# Mutations in an antibody Fv modelled against a nucleotidyltransferase

The target is a nucleotidyltransferase from a Chloroflexota bacterium.

Target sequence: MTELLSPARPIRVQLDPDGVPTQLESAAGWQPVTRVLNRWRIDCDWWRRPVSREYWRLLIDDELAIECYCNRANAEWFVERVYD

Starting Fv, numbered sequentially along each chain: VH: QVQLQQSGPRLVRPSQTLSLTCAISGDSISSSFSAWSWIRQSPSRGLEWLGRTFYSSKWTNEYAVSVKSRITVNPDTSRNQFTLQLNSVTPEDTALYYCARLNKILVYGSFDYWGQGTLVTVSS VL: QSALTQPASVSGSPGQSITISCTGTSSDIGYYDYVTWYQQHPDKAPKVLLYYVSYRASGVSSRFSGSKSGNTASLTISGLQAEDQADYHCSSLASGNTWVFGGGTKLTVL

The two are predicted to dock like this:
């Protein structure tokens, strides 16, 4: 099952020195990112309403796949999709 | 759906161990999306989180500072249940005890399923 | 020692709005955004109203809203109704990854 979060939900993320997510916030503390499944970047409408996001598909705790993005303008992170 | 069924004695003498069991149906105690918790309620203290057990690569336990020296929460995967043991009880441990499931996925941080509650009295 | 401070009681008349505060510290309310509000009617287990400060649980009326500023979270109930008479509890995930609760607030609808 896939759930699209609308609006996307803010979340805190810990990064390694290369900027790769290593842990995501959870209600029982930080959960490890066990695998990066995909990474891509979307840049659009820069001259009107610039949107620059770095998207990540992550496997959390070996069981939960999610899609999240980093808003590159301010380094804020959001969860947009949850796969179970 | 998910149901939590509590069992255990309602009267415990001071200095003894309080033991309660919570049986889970509709979910697995080993689910990495859930944590299994004990919460008690008394008129003087309101709701008080006591501790939890959950599986994340291994079984992990966390306990409230106030009871950490006296509490154990144990999973039983074969019976899909978990227990509370609270040692050396006093009358201040008299409360309505609940087991509850924490939905810990990402931003969902809520105790969304609760057992029926067990009123435990600690008295001679 | 309750980690979170709530008013012991609040009252309002039908149709009014009321706000219940939940004040903690930088080690709980101010540390994470895992702030959850529960409604509890007599002889019943608590029921989730809001999670992650402001998101409504499934089936919860839009009359319930939440916010957080610094170390204080707030639950606002607009359009107060008789069935809103209940106890209200806040909770927060603390920096040690333990949960703490407020002392509870008894809401009386006049």
């Amino acid at each position: 099952m896939t759930e699209l979060l609308s609006p996307a939900r803010p979340i805190r993320v810990q990064l390694d020195p290369d900027g790769v997510p290593t842990q995501l916030e959870s209600a029982a503390g930080w959960q490890p990112v066990t695998r990066v499944l995909n990474r891509w970047r979307i840049d659009c409408d820069w001259w009107r309403r610039p949107v620059s996001r770095e998207y990540w598909r992550l496997l959390i705790d070996d069981e939960l796949a999610i899609e999240c993005y980093c808003n590159r303008a301010n380094a804020e992170w959001f969860v947009e999709r949850v796969y179970d | 759906q998910v149901q939590l069924q509590q069992s255990g004695p309602r009267l415990v003498r001071p200095s003894q161990t309080l033991s309660l069991t919570c049986a889970i149906s509709g979910d697995s105690i080993s689910s990495s999306f859930s944590a299994w918790s004990w919460i008690r309620q008394s008129p003087s203290r309101g709701l008080e989180w006591l501790g939890r057990t959950f599986y994340s690569s291994k079984w992990t336990n966390e306990y409230a500072v106030s009871v950490k020296s006296r509490i154990t929460v144990n999973p039983d995967t074969s019976r899909n249940q978990f227990t509370l043991q609270l040692n050396s009880v006093t009358p201040e441990d008299t409360a309505l005890y609940y087991c509850a499931r924490l939905n810990k996925i990402l931003v969902y941080g809520s105790f969304d399923y609760w057992g029926q509650g067990t009123l435990v009295t600690v008295s001679s | 020692q309750s980690a979170l401070t709530q008013p012991a009681s609040v009252s309002g008349s039908p149709g009014q709005s009321i706000t219940i505060s939940c004040t903690g510290t930088s080690s709980d309310i101010g540390y994470y955004d895992y702030v959850t509000w529960y409604q509890q009617h007599p002889d019943k287990a608590p029921k989730v109203l809001l999670y992650y400060v402001s998101y409504r649980a499934s089936g919860v009326s839009s009359r319930f809203s939440g916010s957080k500023s610094g170390n204080t979270a707030s639950l606002t109930i607009s359009g107060l109704q008789a069935e809103d008479q209940a106890d209200y509890h806040c909770s927060s995930l603390a920096s040690g990854n333990t949960w703490v609760f407020g002392g509870g607030t008894k809401l009386t609808v006049l």

All structures and effects on binding described here are computed, not measured.

Round 1. Proline goes in place of heavy-chain Phe33 (CDR-H1), which rests against target Glu63 and Leu64, and alanine in place of light-chain Tyr55 (CDR-L2), which lies on target Arg9. Predicted binding is essentially unchanged, and the starting design remains the reference. Both new residues only graze the target, but contacts gained elsewhere may compensate, including a hydrogen bond from heavy-chain Ser32 to target Asp61.

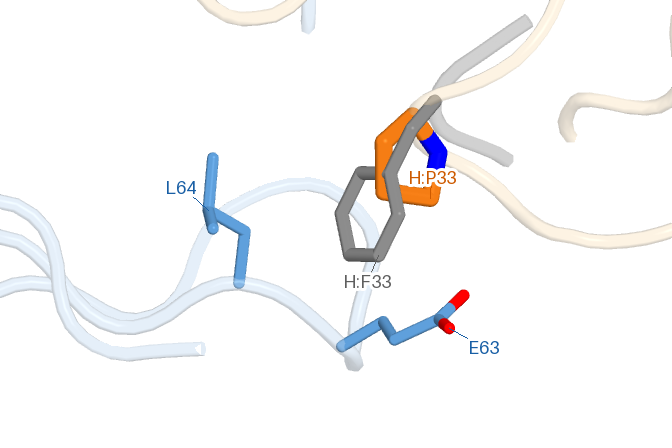
Proline in place of heavy-chain Phe33 near target Glu63 and Leu64, with the old side chain gray, the new one orange and target residues blue. Here and below, any dashes link polar atoms that lie close in one sampled model; some don't hold up in repeat predictions, and the text doesn't count them.

Round 2. The light chain takes phenylalanine in place of Tyr31 and Tyr32, arginine in place of Tyr34 (all CDR-L1), and proline in place of Leu93 (CDR-L3). Tyr31 makes a backbone hydrogen bond to target Arg12, while Tyr32 has only glancing contacts. Tyr34 hydrogen-bonds to the backbone of target Glu25 and Ser26 and, like Leu93, covers target Ala27. The variant ranks far worse. No reliable pose emerges, so the loss of the Tyr34 contacts is only one possible cause.

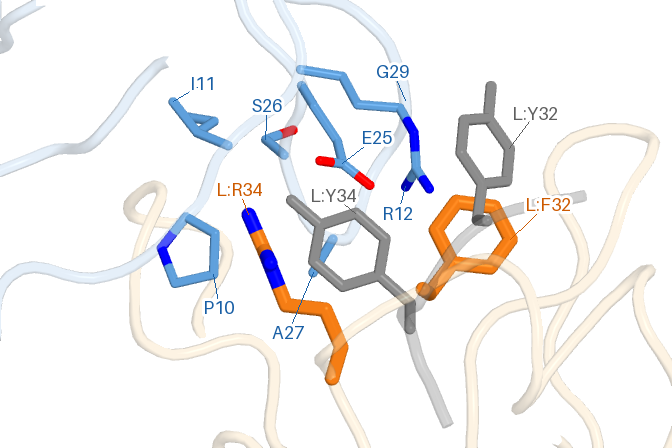
Arginine and phenylalanine in place of light-chain Tyr34 and Tyr32, with target Arg12, Glu25, Ser26 and Ala27.

Round 3. Heavy-chain CDR-H3 receives aspartate in place of Leu102, glycine in place of Lys104, and threonine in place of Ile105 and Val107. Leu102 meets target Ala27, Lys104 meets Ala27 and Ala28, Ile105 skims Leu64, and Val107 leans on Arg9. The predicted effect is strongly negative. The Fv is no longer placed with confidence, plausibly because smaller or more polar residues remove nonpolar packing surface.

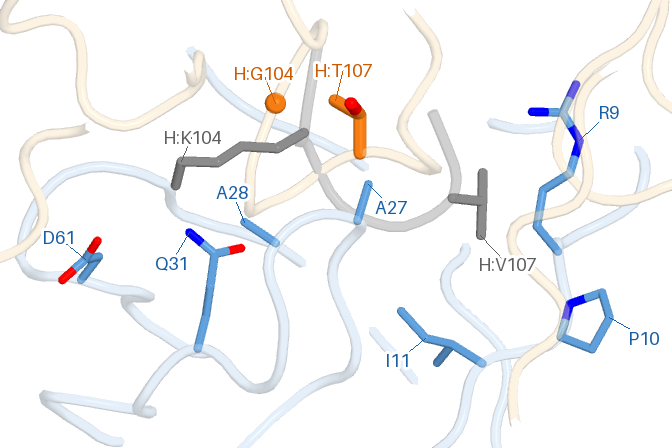
Glycine and threonine in place of heavy-chain Lys104 and Val107, laid onto the reference pose near target Arg9, Ala27 and Ala28.

Round 4. The heavy chain takes valine in place of Ile29, lysine in place of Ser57 (CDR-H2) and isoleucine in place of Tyr108 (CDR-H3), and the light chain takes asparagine in place of Tyr32. Ile29 has no lasting target contact, Ser57 grazes target Asp61, Tyr108 hydrogen-bonds to target Glu3, and Tyr32 brushes target Glu25 and nearby residues. The combination is computed to be favorable and becomes the reference. Lys57 forms a salt bridge with target Asp62 and Asn32 hydrogen-bonds to Glu25, while Ile108 hardly reaches the target and Val29 stays clear. A positive charge and an amide probably suit these acidic partners, although this round isolates no single mutation.

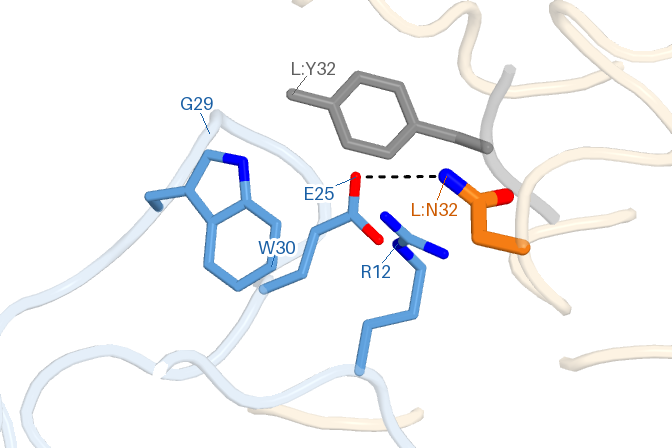
Asparagine in place of light-chain Tyr32, with target Arg12, Glu25, Gly29 and Trp30.

Round 5. Serine goes in place of heavy-chain Phe33, which now only brushes target Glu63 and Leu64. Predicted binding is weaker. Serine makes no persistent target contact, but the marginal contacts lost explain little, since proline is tolerated here in round 1.

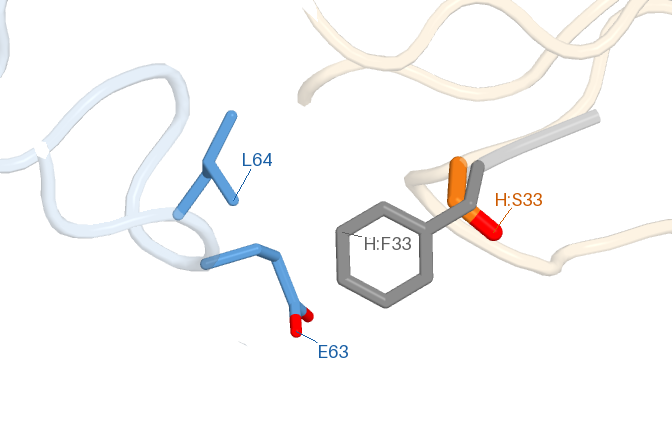
Serine in place of heavy-chain Phe33, with target Glu63 and Leu64.

Round 6. Serine in place of heavy-chain Phe33 is paired with leucine in place of heavy-chain Ala35. Phe33 lightly touches target Glu63 and Leu64, whereas Ala35, also in CDR-H1, does not engage the target. The pair comes out far behind in the prediction. No dependable pose remains, and the larger drop than with serine alone points toward the leucine.

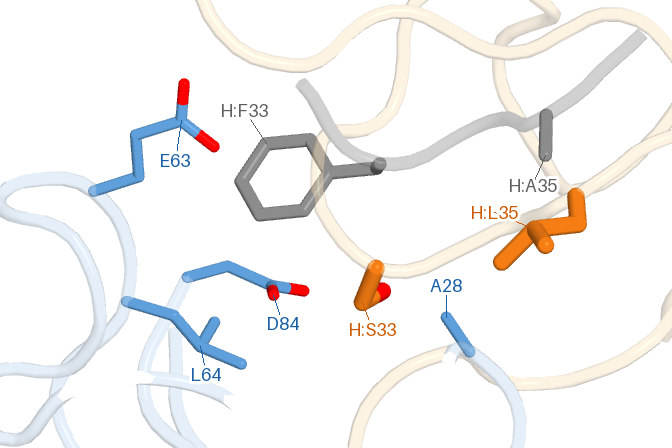
Serine and leucine in place of heavy-chain Phe33 and Ala35, with target Ala28, Glu63 and Leu64.

Round 7. The sole mutation is leucine in place of heavy-chain Ala35, a residue with no regular target partner. It is computed to be highly unfavorable. Leucine alone is enough to leave the pose uncertain, perhaps because its bulk displaces neighboring residues that do meet the target.

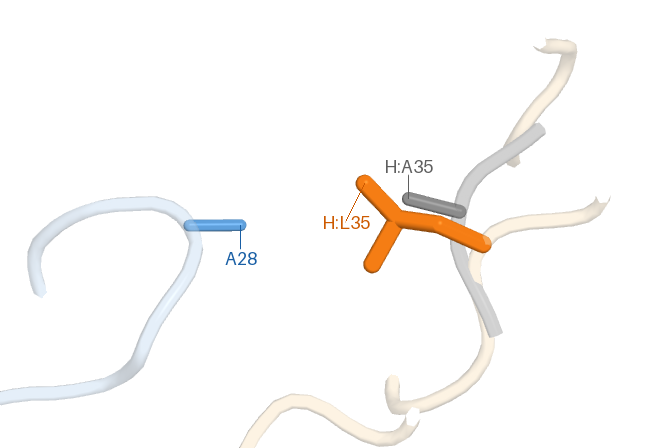
Leucine in place of heavy-chain Ala35, with target Ala28.

Round 8. Threonine goes in place of heavy-chain Ser32, which hydrogen-bonds to target Glu63, and glutamate in place of light-chain Tyr55, which lies on target Arg9 and bonds to the backbone of target Pro7. Predicted binding is stronger, and both mutations enter the reference. Thr32 keeps the hydrogen bond and adds packing against Glu63. Glu55 gives up the Pro7 bond but stays against Arg9 and forms a salt bridge with it, a charge match that may account for the gain.

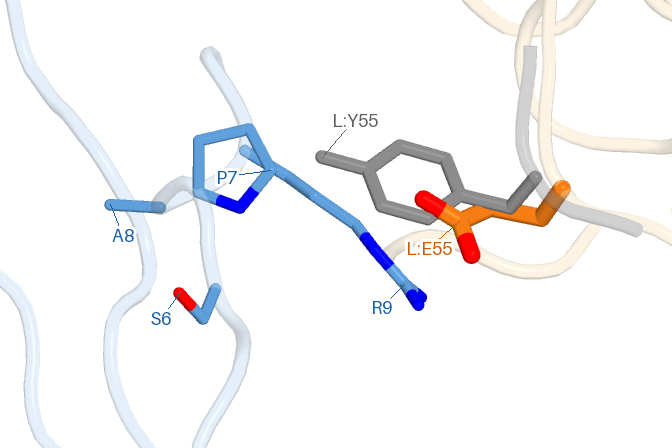
Glutamate in place of light-chain Tyr55, with target Ser6 through Arg9.

Round 9. Serine returns in place of heavy-chain Thr32, which both hydrogen-bonds to and presses against target Glu63. The predicted effect is neutral, so the reference keeps threonine. Serine retains the bond without the packing, suggesting that light-chain Glu55 supplies most of the gain in round 8.

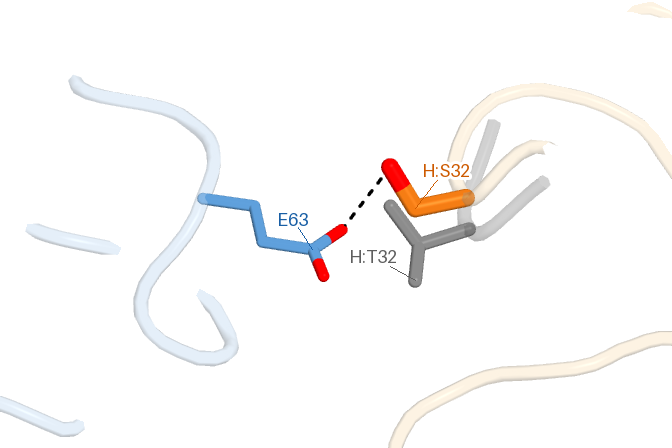
Serine in place of heavy-chain Thr32, with target Glu63.

Round 10. Asparagine goes in place of heavy-chain Lys57, the salt-bridge partner of target Asp62, and histidine in place of light-chain Tyr34, which spans target Glu25 to Ala27 and bonds to the Glu25 backbone. This variant ranks much worse. Asn57 makes only faint contacts, and His34 keeps Ser26 and Ala27 but loses Glu25. Heavy-chain Leu106 and Val107 also shed contacts, so one or both shorter side chains may loosen the wider interface.

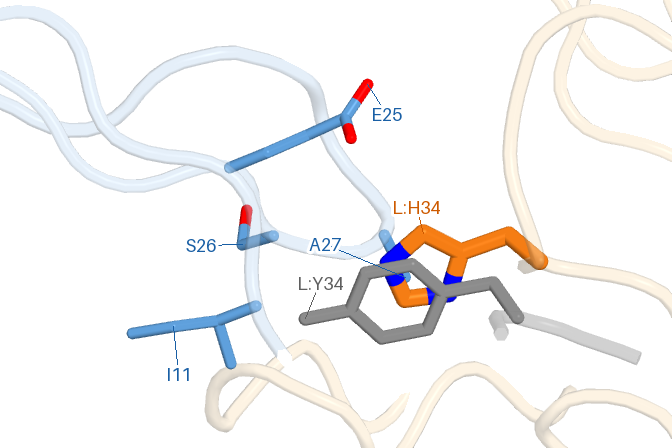
Histidine in place of light-chain Tyr34, with target Ile11, Glu25, Ser26 and Ala27.

Round 11. The light chain takes serine in place of Tyr34, which covers target Glu25 to Ala27, and arginine in place of Leu93, which also meets Ala27. Predicted binding is far weaker. The model settles on no trustworthy pose. Serine is probably too short to stand in for the ring, and arginine may fit poorly against a small nonpolar residue.

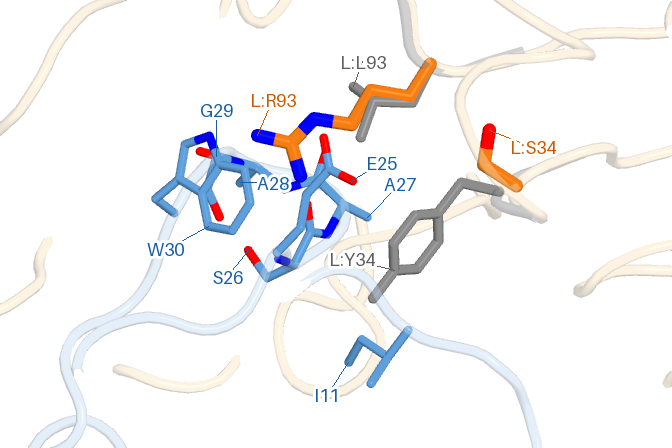
Serine and arginine in place of light-chain Tyr34 and Leu93, laid onto the reference pose near target Glu25 through Trp30.

Round 12. The heavy chain receives glycine in place of Lys57 and Lys104 and threonine in place of Val107, while tyrosine returns in place of light-chain Glu55. Lys57 pairs with target Asp62, Lys104 rests on target Ala28, Val107 contacts target Arg9 and Val79, and Glu55 pairs with Arg9. The predicted effect is sharply negative. The complex has no reliable arrangement, and removing both salt bridges along with CDR-H3 packing is a plausible combined cause.

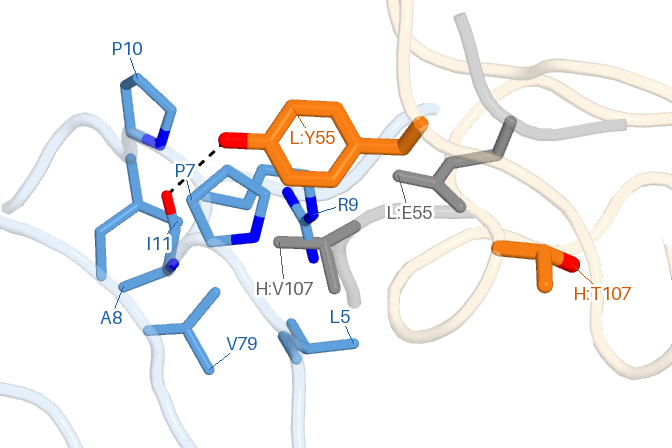
Tyrosine in place of light-chain Glu55 and threonine in place of heavy-chain Val107, with target Arg9, Ile11 and Val79.

Round 13. Tyrosine returns in place of heavy-chain Ile108, which has no sustained target contact. The reversal falls far behind in the prediction. Tyrosine regains its hydrogen bond to target Glu3, but heavy-chain Lys57 loses its salt bridge, Leu106 its contact with target Ile60, and Val107 its backbone bond to target Arg9. Isoleucine thus seems to help indirectly, perhaps by letting CDR-H3 seat more closely than the larger ring allows.

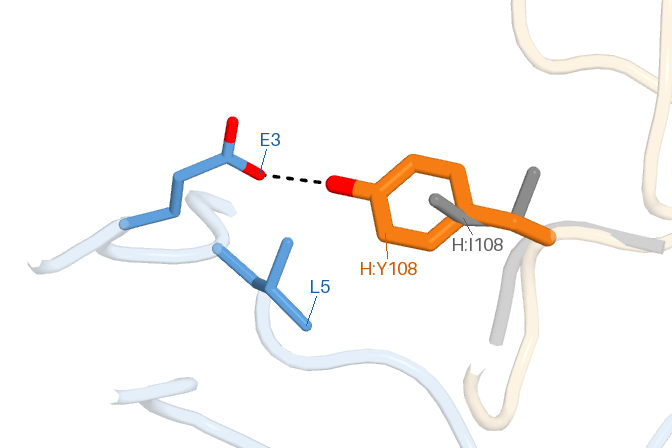
Tyrosine in place of heavy-chain Ile108, with target Glu3 and Leu5.

Round 14. Serine again goes in place of heavy-chain Phe33, which in the current reference sits against target Glu63 and Leu64. The variant ranks about level, and phenylalanine stays. Ser33 again makes no lasting contact. The contacts do not explain the difference from round 5, though the mutations from round 8 may make the interface more tolerant.

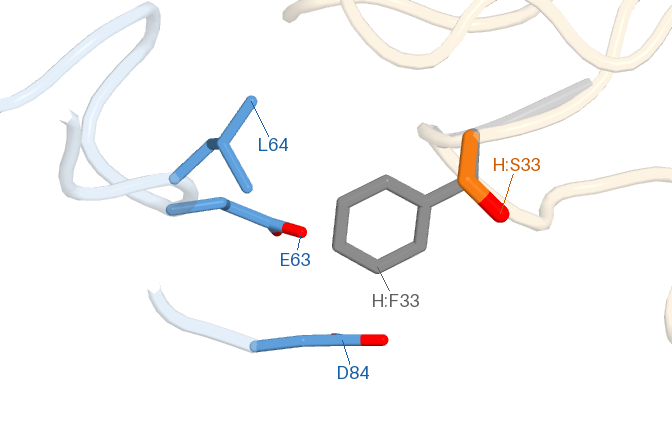
Serine in place of heavy-chain Phe33, with target Glu63, Leu64 and Asp84.

Round 15. Serine goes in place of light-chain Asn97 (CDR-L3), which just reaches target Gly29. The mutation comes out ahead in the prediction and is carried forward. Serine touches Gly29 just as lightly, so the contacts leave the gain unexplained.

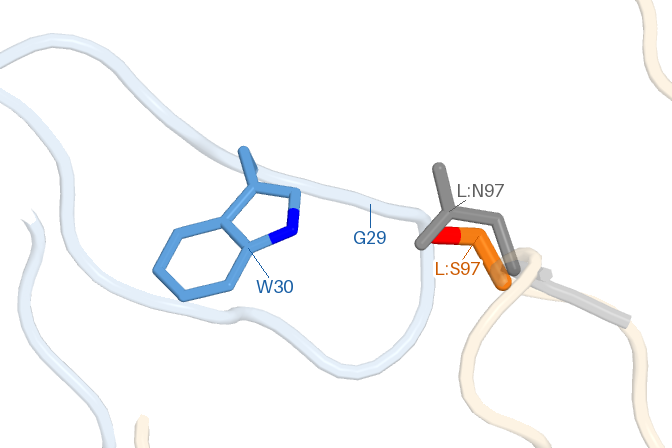
Serine in place of light-chain Asn97, with target Gly29 and Trp30.

The round 15 design is the best overall, with a confidently predicted interface and far stronger predicted binding than the start. It carries heavy-chain Val29, Thr32, Lys57 and Ile108, and light-chain Asn32, Glu55 and Ser97.

Final Fv: VH: QVQLQQSGPRLVRPSQTLSLTCAISGDSVSSTFSAWSWIRQSPSRGLEWLGRTFYSKKWTNEYAVSVKSRITVNPDTSRNQFTLQLNSVTPEDTALYYCARLNKILVIGSFDYWGQGTLVTVSS VL: QSALTQPASVSGSPGQSITISCTGTSSDIGYNDYVTWYQQHPDKAPKVLLYYVSERASGVSSRFSGSKSGNTASLTISGLQAEDQADYHCSSLASGSTWVFGGGTKLTVL

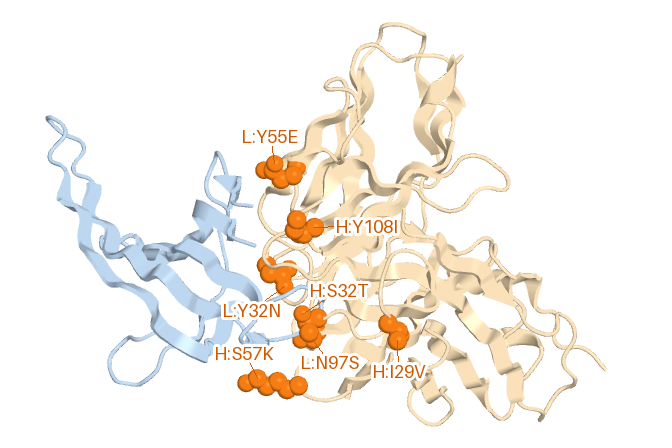
The final complex, with the target pale blue, the binder pale orange and side chains that differ from the start as orange spheres.

Against this target, the predictions favor a nonpolar center flanked by matched polar groups. Heavy-chain Leu106 sits among target Ile11, Leu24, Ile60, Leu64 and Ile66, while heavy-chain Val107 meets target Arg9, Ile11 and Val79. The target's Ala27 and Ala28 loop is enclosed by heavy-chain Arg52, Phe54, Leu102 and Lys104 and light-chain Leu93 and Trp99. Beside it, light-chain Tyr34 supplies both aromatic packing and a hydrogen bond to the target backbone. Around this center, the favored side chains are a cation at heavy-chain 57 for target Asp62, an anion at light-chain 55 for target Arg9, and a small hydrogen-bond donor at light-chain 32 for target Glu25, though each enters alongside other mutations.

The predictions also prefer alanine to leucine at heavy-chain 35, isoleucine to tyrosine at heavy-chain 108, and serine to asparagine at light-chain 97, so added bulk can be costly even where there is little target contact. Heavy-chain 32 accepts serine or threonine, and tolerance at heavy-chain 33 depends on context. Combinations that replace light-chain Tyr34, or put glycine and polar residues into the CDR-H3 packing surface, are consistently disfavored.